The starting design was an 86-residue minibinder that laid one helix and a long tail against its target, internal virion protein A. The complexes described here were predicted, and every effect on binding was computed from them rather than measured.

Target sequence: MILTATTPDMLEETVRYISPNDLEEFNKMQAGRDLKATLLKSLGPTSMSIIHNGRVLASGGSNECLWFVTTRWVDTLTPKERVQMLRLLKGHLEVCRATMPADQLSNFVYEHNQPHRRLLDALGARYGFYQEYSPAGFPFRQFWL

Starting binder: VSNDELSEKEIKKIEKRALKKASKIKLRSAEDAYKVDKLFHEALEEIKEKLGPSEAVKKGLRELRKKRPKVFSGGGEDFVYISDWD

Folding the sequences together gives this model.
């Protein structure tokens, strides 16, 4: 299991196999967006992907705000592999804290995206006290890492 | 009515106290952002406890929420706060 710079091909695989909960969050943030086009615009020098057994598990980065999406391949991980993935993410978060402006380590999470919220909890996220409604009219909550 | 004016004065007093405390926090980390958000939350709860629900108080709560400093760029500009009384 490795963390590596995101290529356009890795991003296309991320779009193809995006987890249902993360696709739901994307659509509930704002209507009328194309997922592939939006993620391609977010591709940049901070973009990283997690590769395991030739599959993309997740892709993320920071372009003015933190973005992160998982693929359905995360559902095939054993408990040991989930710990490995979490260790990679924690290590990378420390790099982000040392190399990025603090205002880039935040975003909004859909209140009912439980897998995403569980990951944020494991990474030590702090949550805002308020539920806020997205442009598409769905409940989100700000987090900080 | 004078009751609405008294409510506005009390809201402004609580708001000014919260803004003063928040201005002392340098926004350098997730913990700092949480502290600022907590201060505004506490101010909103104090307003609700002291003044109870009325249209003037509901309006004041919405205005106080808009004055919360953005602690990080997170794409939250288009998000709408809705109080638990709305």
């Amino acid at each position: 299991m490795i963390l590596t710079a995101t290529t356009p091909d890795m991003l296309e695989e991320t779009v193809r196999y995006i987890s249902p909960n993360d696709l739901e969050e994307f659509n509930k943030m704002q209507a009328g967006r194309d997922l592939k086009a939006t993620l391609l615009k977010s591709l940049g020098p901070t973009s990283m992907s997690i590769i395991h057994n030739g599959r993309v598990l997740a892709s993320g980065g920071s372009n003015e705000c933190l973005w992160f999406v998982t693929t359905r391949w995360v559902d095939t991980l054993t408990p040991k592999e989930r710990v490995q993935m979490l260790r990679l993410l924690k290590g990378h978060l420390e790099v982000c804290r040392a190399t990025m402006p603090a205002d880039q380590l935040s975003n909004f999470v859909y209140e009912h995206n439980q897998p995403h919220r569980r990951l944020l909890d494991a990474l030590g996220a702090r949550y805002g006290f308020y539920q806020e409604y997205s442009p598409a009219g769905f409940p989100f909550r700000q987090f900080w890492l | 009515v004078s009751n609405d004016e008294l409510s506005e004065k009390e809201i402004k007093k609580i708001e000014k106290r919260a803004l003063k405390k928040a201005s002392k926090i340098k926004l350098r980390s997730a913990e700092d952002a949480y502290k600022v958000d907590k201060l505004f939350h506490e101010a909103l709860e104090e307003i609700k406890e002291k003044l109870g629900p009325s249209e003037a108080v509901k309006k004041g709560l919405r205005e106080l929420r808009k004055k919360r400093p953005k602690v990080f760029s997170g794409g939250g500009e288009d998000f709408v706060y809705i109080s638990d009384w709305d």

The binder's second helix ran across the target's Arg126, Phe129, Tyr130 and Trp144. From the third helix, Arg65 and Arg68 formed salt bridges with the target's Glu132. The tail then passed the target's Asp103 and followed the strand around its Tyr133.

The first mutant, Asp78Phe, was predicted to weaken the interaction with the target. Asp78, in the binder's tail, had only grazed the target's Tyr133 and Pro135. An aromatic ring might seem good company for those residues, but the mutant could not be placed reliably on the target, leaving no contacts to explain the loss. The starting design remained the parent, the best design so far and the base for the next mutant.

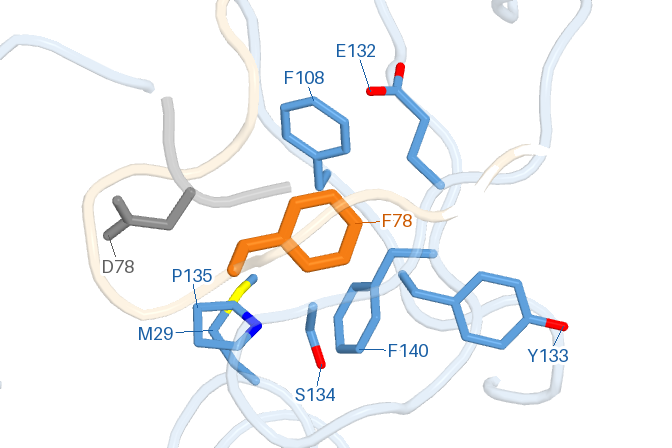
Asp78Phe laid onto the parent's pose, with the old side chain gray, the new one orange, and target residues including Tyr133 and Pro135 blue. The close-ups each come from a single predicted structure, whose polar contacts are dashed; a bond that most other predictions lack is treated as absent in the text.

Predicted binding after Ala30Phe/Ala33Leu was sharply reduced. Both alanines sat on the second helix against the target's Trp144, with Ala30 also touching Leu145, and the mutant had no dependable pose. The larger side chains probably held the helix away from the target, though neither mutation can be blamed individually.

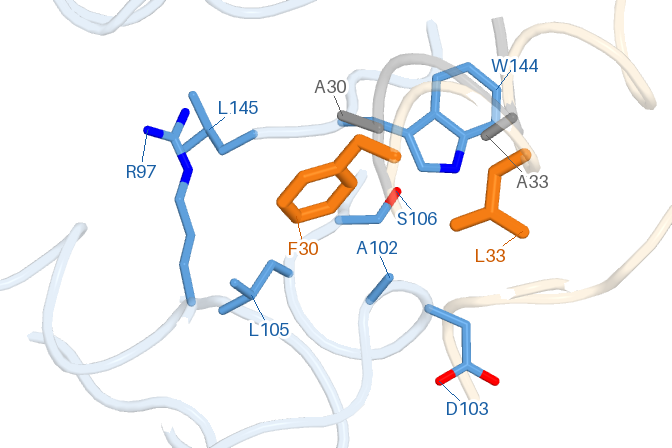
Ala30Phe/Ala33Leu, with target residues including Trp144 and Leu145.

What Pro69Arg did to modelled binding was strengthen it greatly. Pro69, in the third helix, had made no lasting contact, whereas arginine formed a salt bridge with the target's Glu132. Elsewhere, the binder's Ala30 met the target's Arg126, and Ser73 gained hydrogen bonds to the target's Asp103. The charge pairing likely helped, and removing a proline may also have steadied the helix. This mutant became the parent.

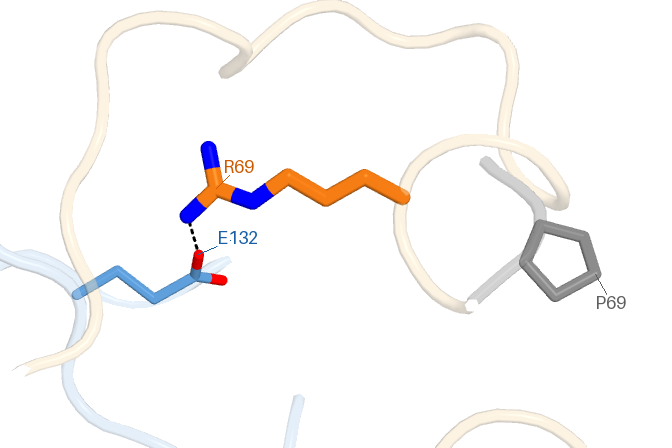
Pro69Arg and the target's Glu132, with the old binder laid onto the new pose.

The Phe79Lys mutant, set against that parent, was a weaker predicted binder. The tail's Phe79 had nestled among the target's Met29, Phe108, Phe140 and the stretch from Glu132 to Pro135. Lysine merely brushed Ser134 and Pro135, and the binder's nearby Asp78 and Tyr81 lost their packing too. This largely nonpolar pocket appeared to suit a flat ring better than a flexible, charged chain, and Phe79 stayed.

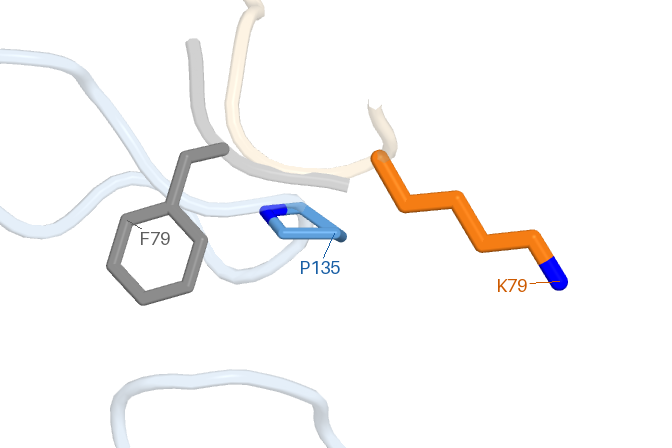
Phe79Lys and the target's Pro135, with the old binder laid onto the new pose.

For Ala30Tyr/His41Ile, the computed verdict was much weaker binding than the parent's. Ala30 had fitted against the target's Arg126, Trp144 and Leu145, while His41, farther along the second helix, lay against Phe129 and Tyr130 and hydrogen-bonded to the latter. No trustworthy arrangement emerged for the mutant. Crowding at position 30, the loss of histidine's polar ring, or both could have been responsible.

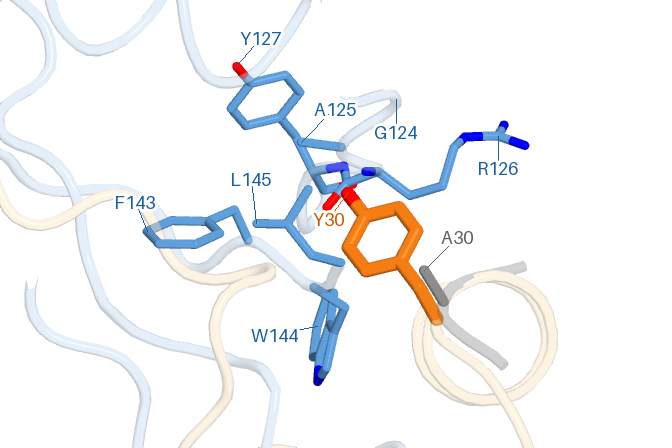
Ala30Tyr laid onto the parent's pose, with target residues including Arg126, Trp144 and Leu145.

The thing to know about Arg65Met is that it strengthened the predicted interaction. In the parent, which now carried Arg69, the third helix's Arg65 no longer held its original salt bridge or any other stable contact. Methionine settled against the target's Tyr130, and the binder's Asp37 gained packing against Phe129. An idle charge had apparently been traded for a side chain suited to an aromatic surface, and Met65 was carried forward.

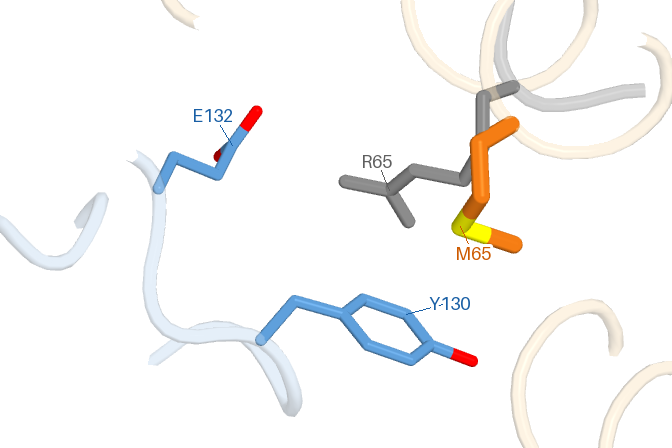
Arg65Met, with the target's Tyr130 and Glu132.

Binding after Leu44Phe was predicted to be about the same. Leu44, on the second helix, had only skimmed the target's Tyr130, and phenylalanine made fuller contact with it. That closer fit brought no evident benefit, perhaps because the binder's His41 and Met65 already covered the tyrosine. The parent kept its leucine.

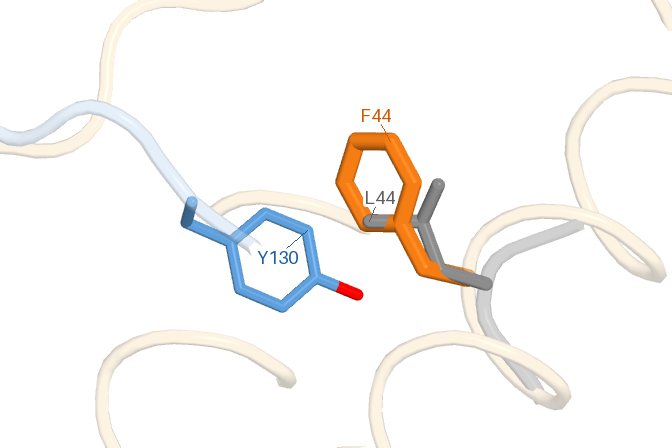
Leu44Phe, with the target's Tyr130.

Ser73Tyr left modelled binding roughly as it was. The tail's serine had hydrogen-bonded to the target's Asp103, while tyrosine made only glancing contact with Gln142. Around the target's Tyr130, the binder gained a hydrogen bond from His41 but lost backbone hydrogen bonds and some packing. The serine's bond seemed dispensable, but the mutation was not adopted.

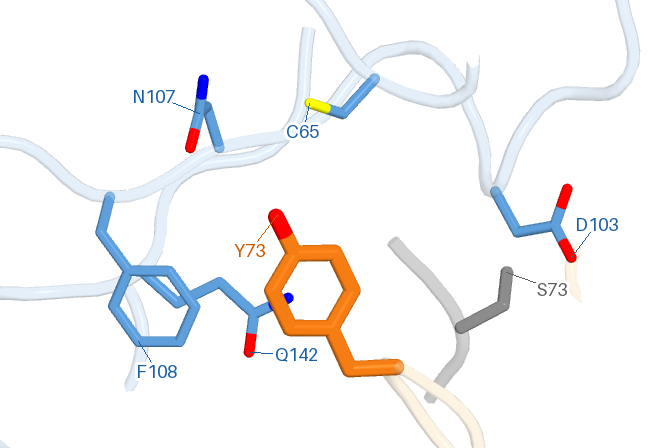
Ser73Tyr, with target residues including Asp103 and Gln142.

The Val80Leu mutant was, by prediction, about as good a binder as the parent. Both valine and leucine made a backbone-to-backbone hydrogen bond with the target's Tyr133. Such pairing along a strand does not directly involve the side chain, which probably explains why a conservative swap mattered little. Val80 remained.

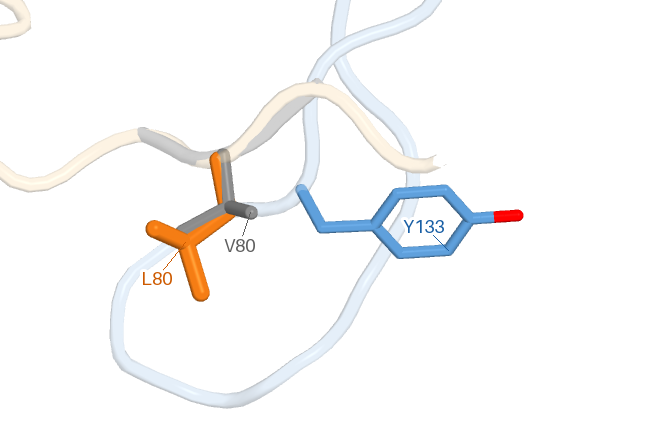
Val80Leu, with the target's Tyr133.

For Arg69Phe, the call was a large drop in predicted binding. Arg69 was only lightly touching the target's Glu132 in this parent, and phenylalanine rested against both Glu132 and Phe108. However, the binder's Phe40 lost a backbone hydrogen bond to the target's Tyr130, and Phe79 slipped off Pro135. Covering a carboxylate with a nonpolar ring while removing a nearby positive charge was plausibly costly, so the added contact was a poor guide. Arg69 stayed.

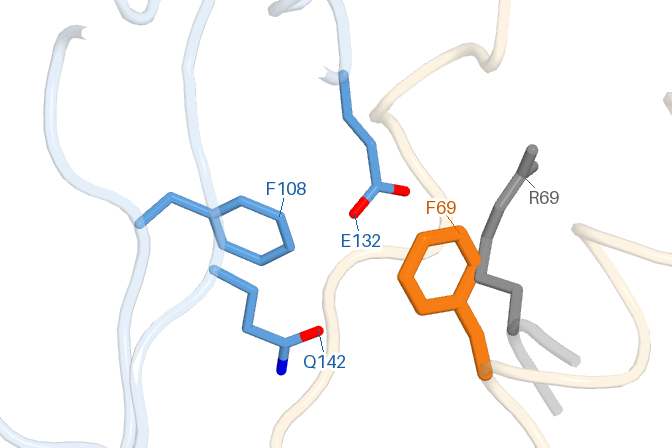
Arg69Phe, with the target's Phe108, Glu132 and Gln142.

Phe72Leu strengthened the computed interaction with the target. Both side chains at this tail position leaned on the target's Trp144. Along the second helix, His41 gained a hydrogen bond to the target's Tyr130, while Asp37 and Phe40 gave up contacts. The smaller leucine may have fitted more comfortably beside the tryptophan, but the contacts do not clearly explain the gain. This mutant became the parent.

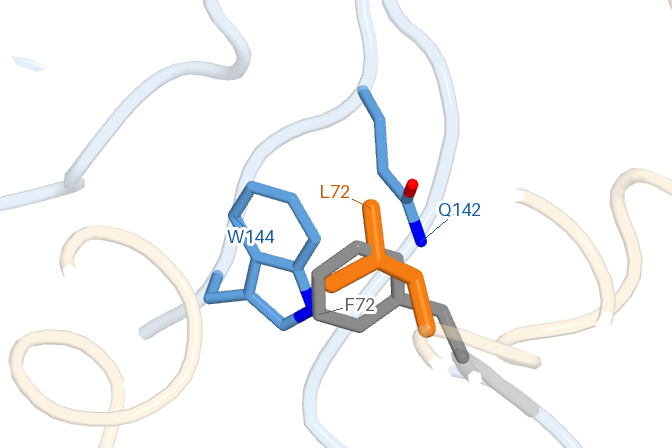
Phe72Leu, with the target's Gln142 and Trp144.

Expected binding after Glu31Met was reduced. Glu31, on the second helix, had formed a salt bridge with the target's Arg126. Methionine still lay against that arginine but could not balance its charge, and the binder's Ser73 also lost its hydrogen bond to Asp103. Charge pairing seemed to be worth more here than packing alone, and the glutamate was retained.

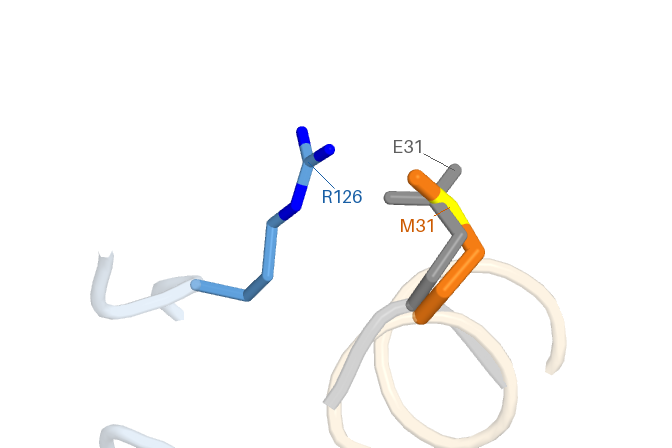
Glu31Met, with the target's Arg126.

What Tyr81Asp did to predicted binding was weaken it severely. The tail's Tyr81 had rested on the target's Tyr130, whereas aspartate left that residue and scarcely reached Tyr133. The binder's Asp78 and Ile82 lost their packing as well, and His41 lost its hydrogen bond to Tyr130. Replacing the ring with a short acid, close to the target's negative Glu132, may have loosened this whole stretch of tail.

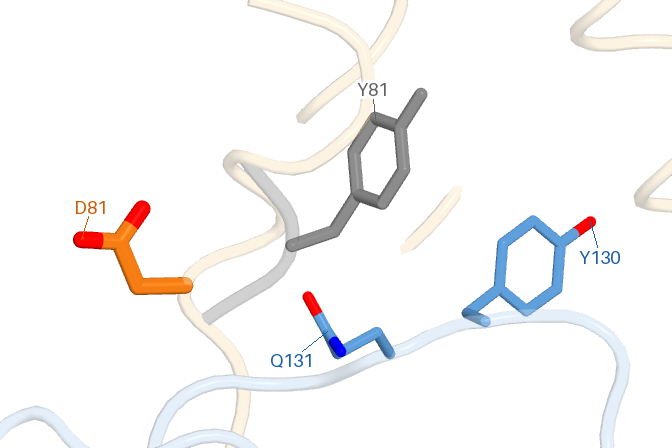
Tyr81Asp, with the target's Tyr130 and Gln131.

The Val80Leu/Tyr81Glu mutant, set against the same parent, was a weaker binder in the prediction. The backbone hydrogen bond with the target's Tyr133 moved from binder position 80 to 81, and Leu80 took up packing against Tyr133 as Ile82 lost it, suggesting that the tail had slid along the strand. The ring contact with the target's Tyr130 was gone again. Since Val80Leu alone had been neutral in an earlier parent, Tyr81Glu was the likelier cause. Neither was kept.

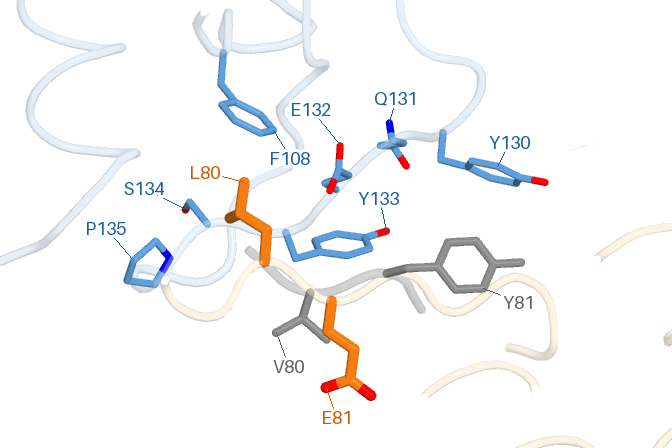
Val80Leu/Tyr81Glu, with target residues including Tyr130, Glu132 and Tyr133.

For Leu44His/Ser73Pro, the computed verdict was improved binding relative to the parent. Histidine lay against the target's Tyr130, as leucine had. Proline gave up serine's hydrogen bond to the target's Asp103 but tucked against Ala102 and Asp103, kept a backbone hydrogen bond to Gln142 and added another to Trp144. Its rigid ring may have held the tail in a useful shape, although neither mutation was tested alone. Both were carried forward.

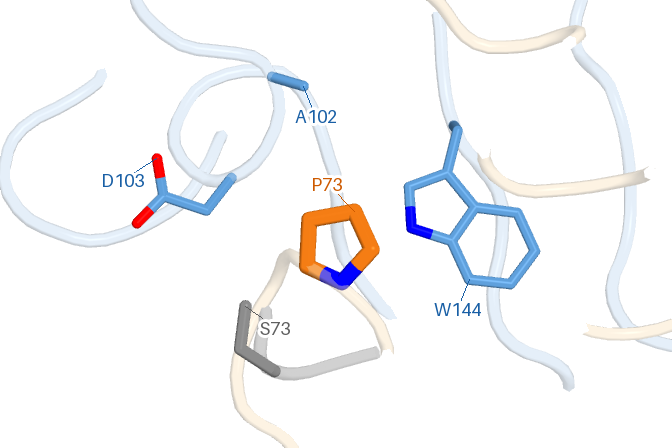
Ser73Pro, with the target's Ala102, Asp103 and Trp144.

Gly75Arg left the predicted interaction essentially alone. The tail's glycine had hovered at the edge of the target's Phe108 and Gln142, and arginine instead formed a salt bridge with Glu64. The binder's Asp37 and Gly74 also gained contacts, while Phe79 lost touch with the target's Pro135. The new bridge may only have repaid the cost of pinning down a long side chain and displacing water, and the parent stood.

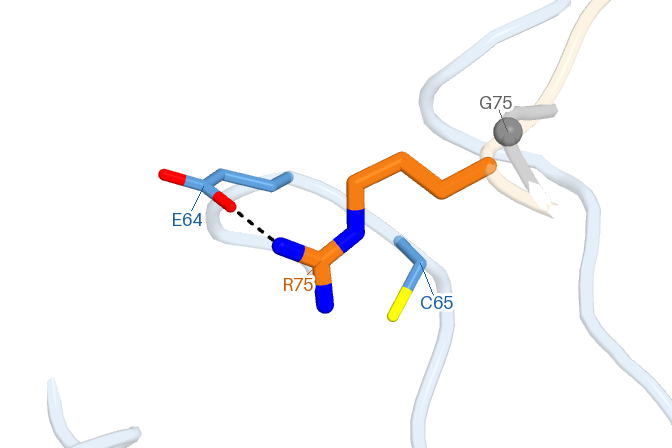
Gly75Arg, with the target's Glu64 and Cys65.

The best design of the series was therefore Leu44His/Arg65Met/Pro69Arg/Phe72Leu/Ser73Pro. It ranked far above the start in predicted binding, and its interface was modelled with confidence.

Final binder: VSNDELSEKEIKKIEKRALKKASKIKLRSAEDAYKVDKLFHEAHEEIKEKLGPSEAVKKGLRELMKKRRKVLPGGGEDFVYISDWD

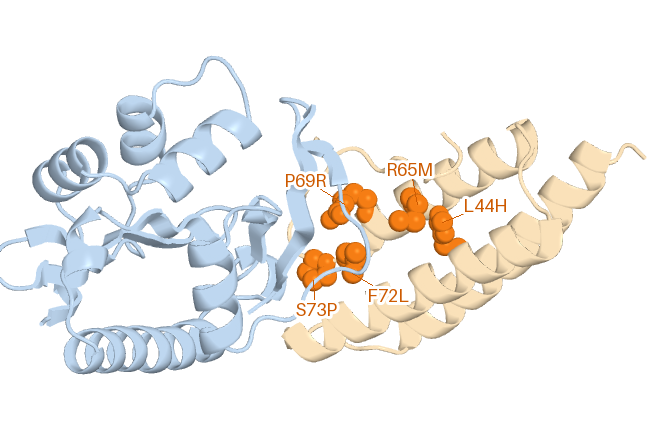
The whole final complex, with the target pale blue, the binder pale orange, and side chains that differ from the start shown as orange spheres.

For this target, the predictions favored a binder that fitted closely around its aromatic residues and answered its charges. On the second helix, that meant small alanines at 30 and 33 against the target's Trp144, an acid at 31 facing Arg126, and His41 beside Phe129 and Tyr130, although the evidence for 30, 33 and 41 came only from double mutants. Position 44 was more tolerant. On the third helix, methionine at 65 suited the target's Tyr130, and arginine at 69 suited Glu132.

In the tail, the predictions favored leucine at 72 on the target's Trp144, proline at 73 when paired with His44, phenylalanine at 79 in the nonpolar pocket, a backbone hydrogen bond from 80 to the target's Tyr133, and tyrosine at 81 on Tyr130. They argued against bulk at the close-fitting alanines, phenylalanine at 69 or 78, removing the charge at 31, and putting charged side chains in place of the rings at 79 and 81.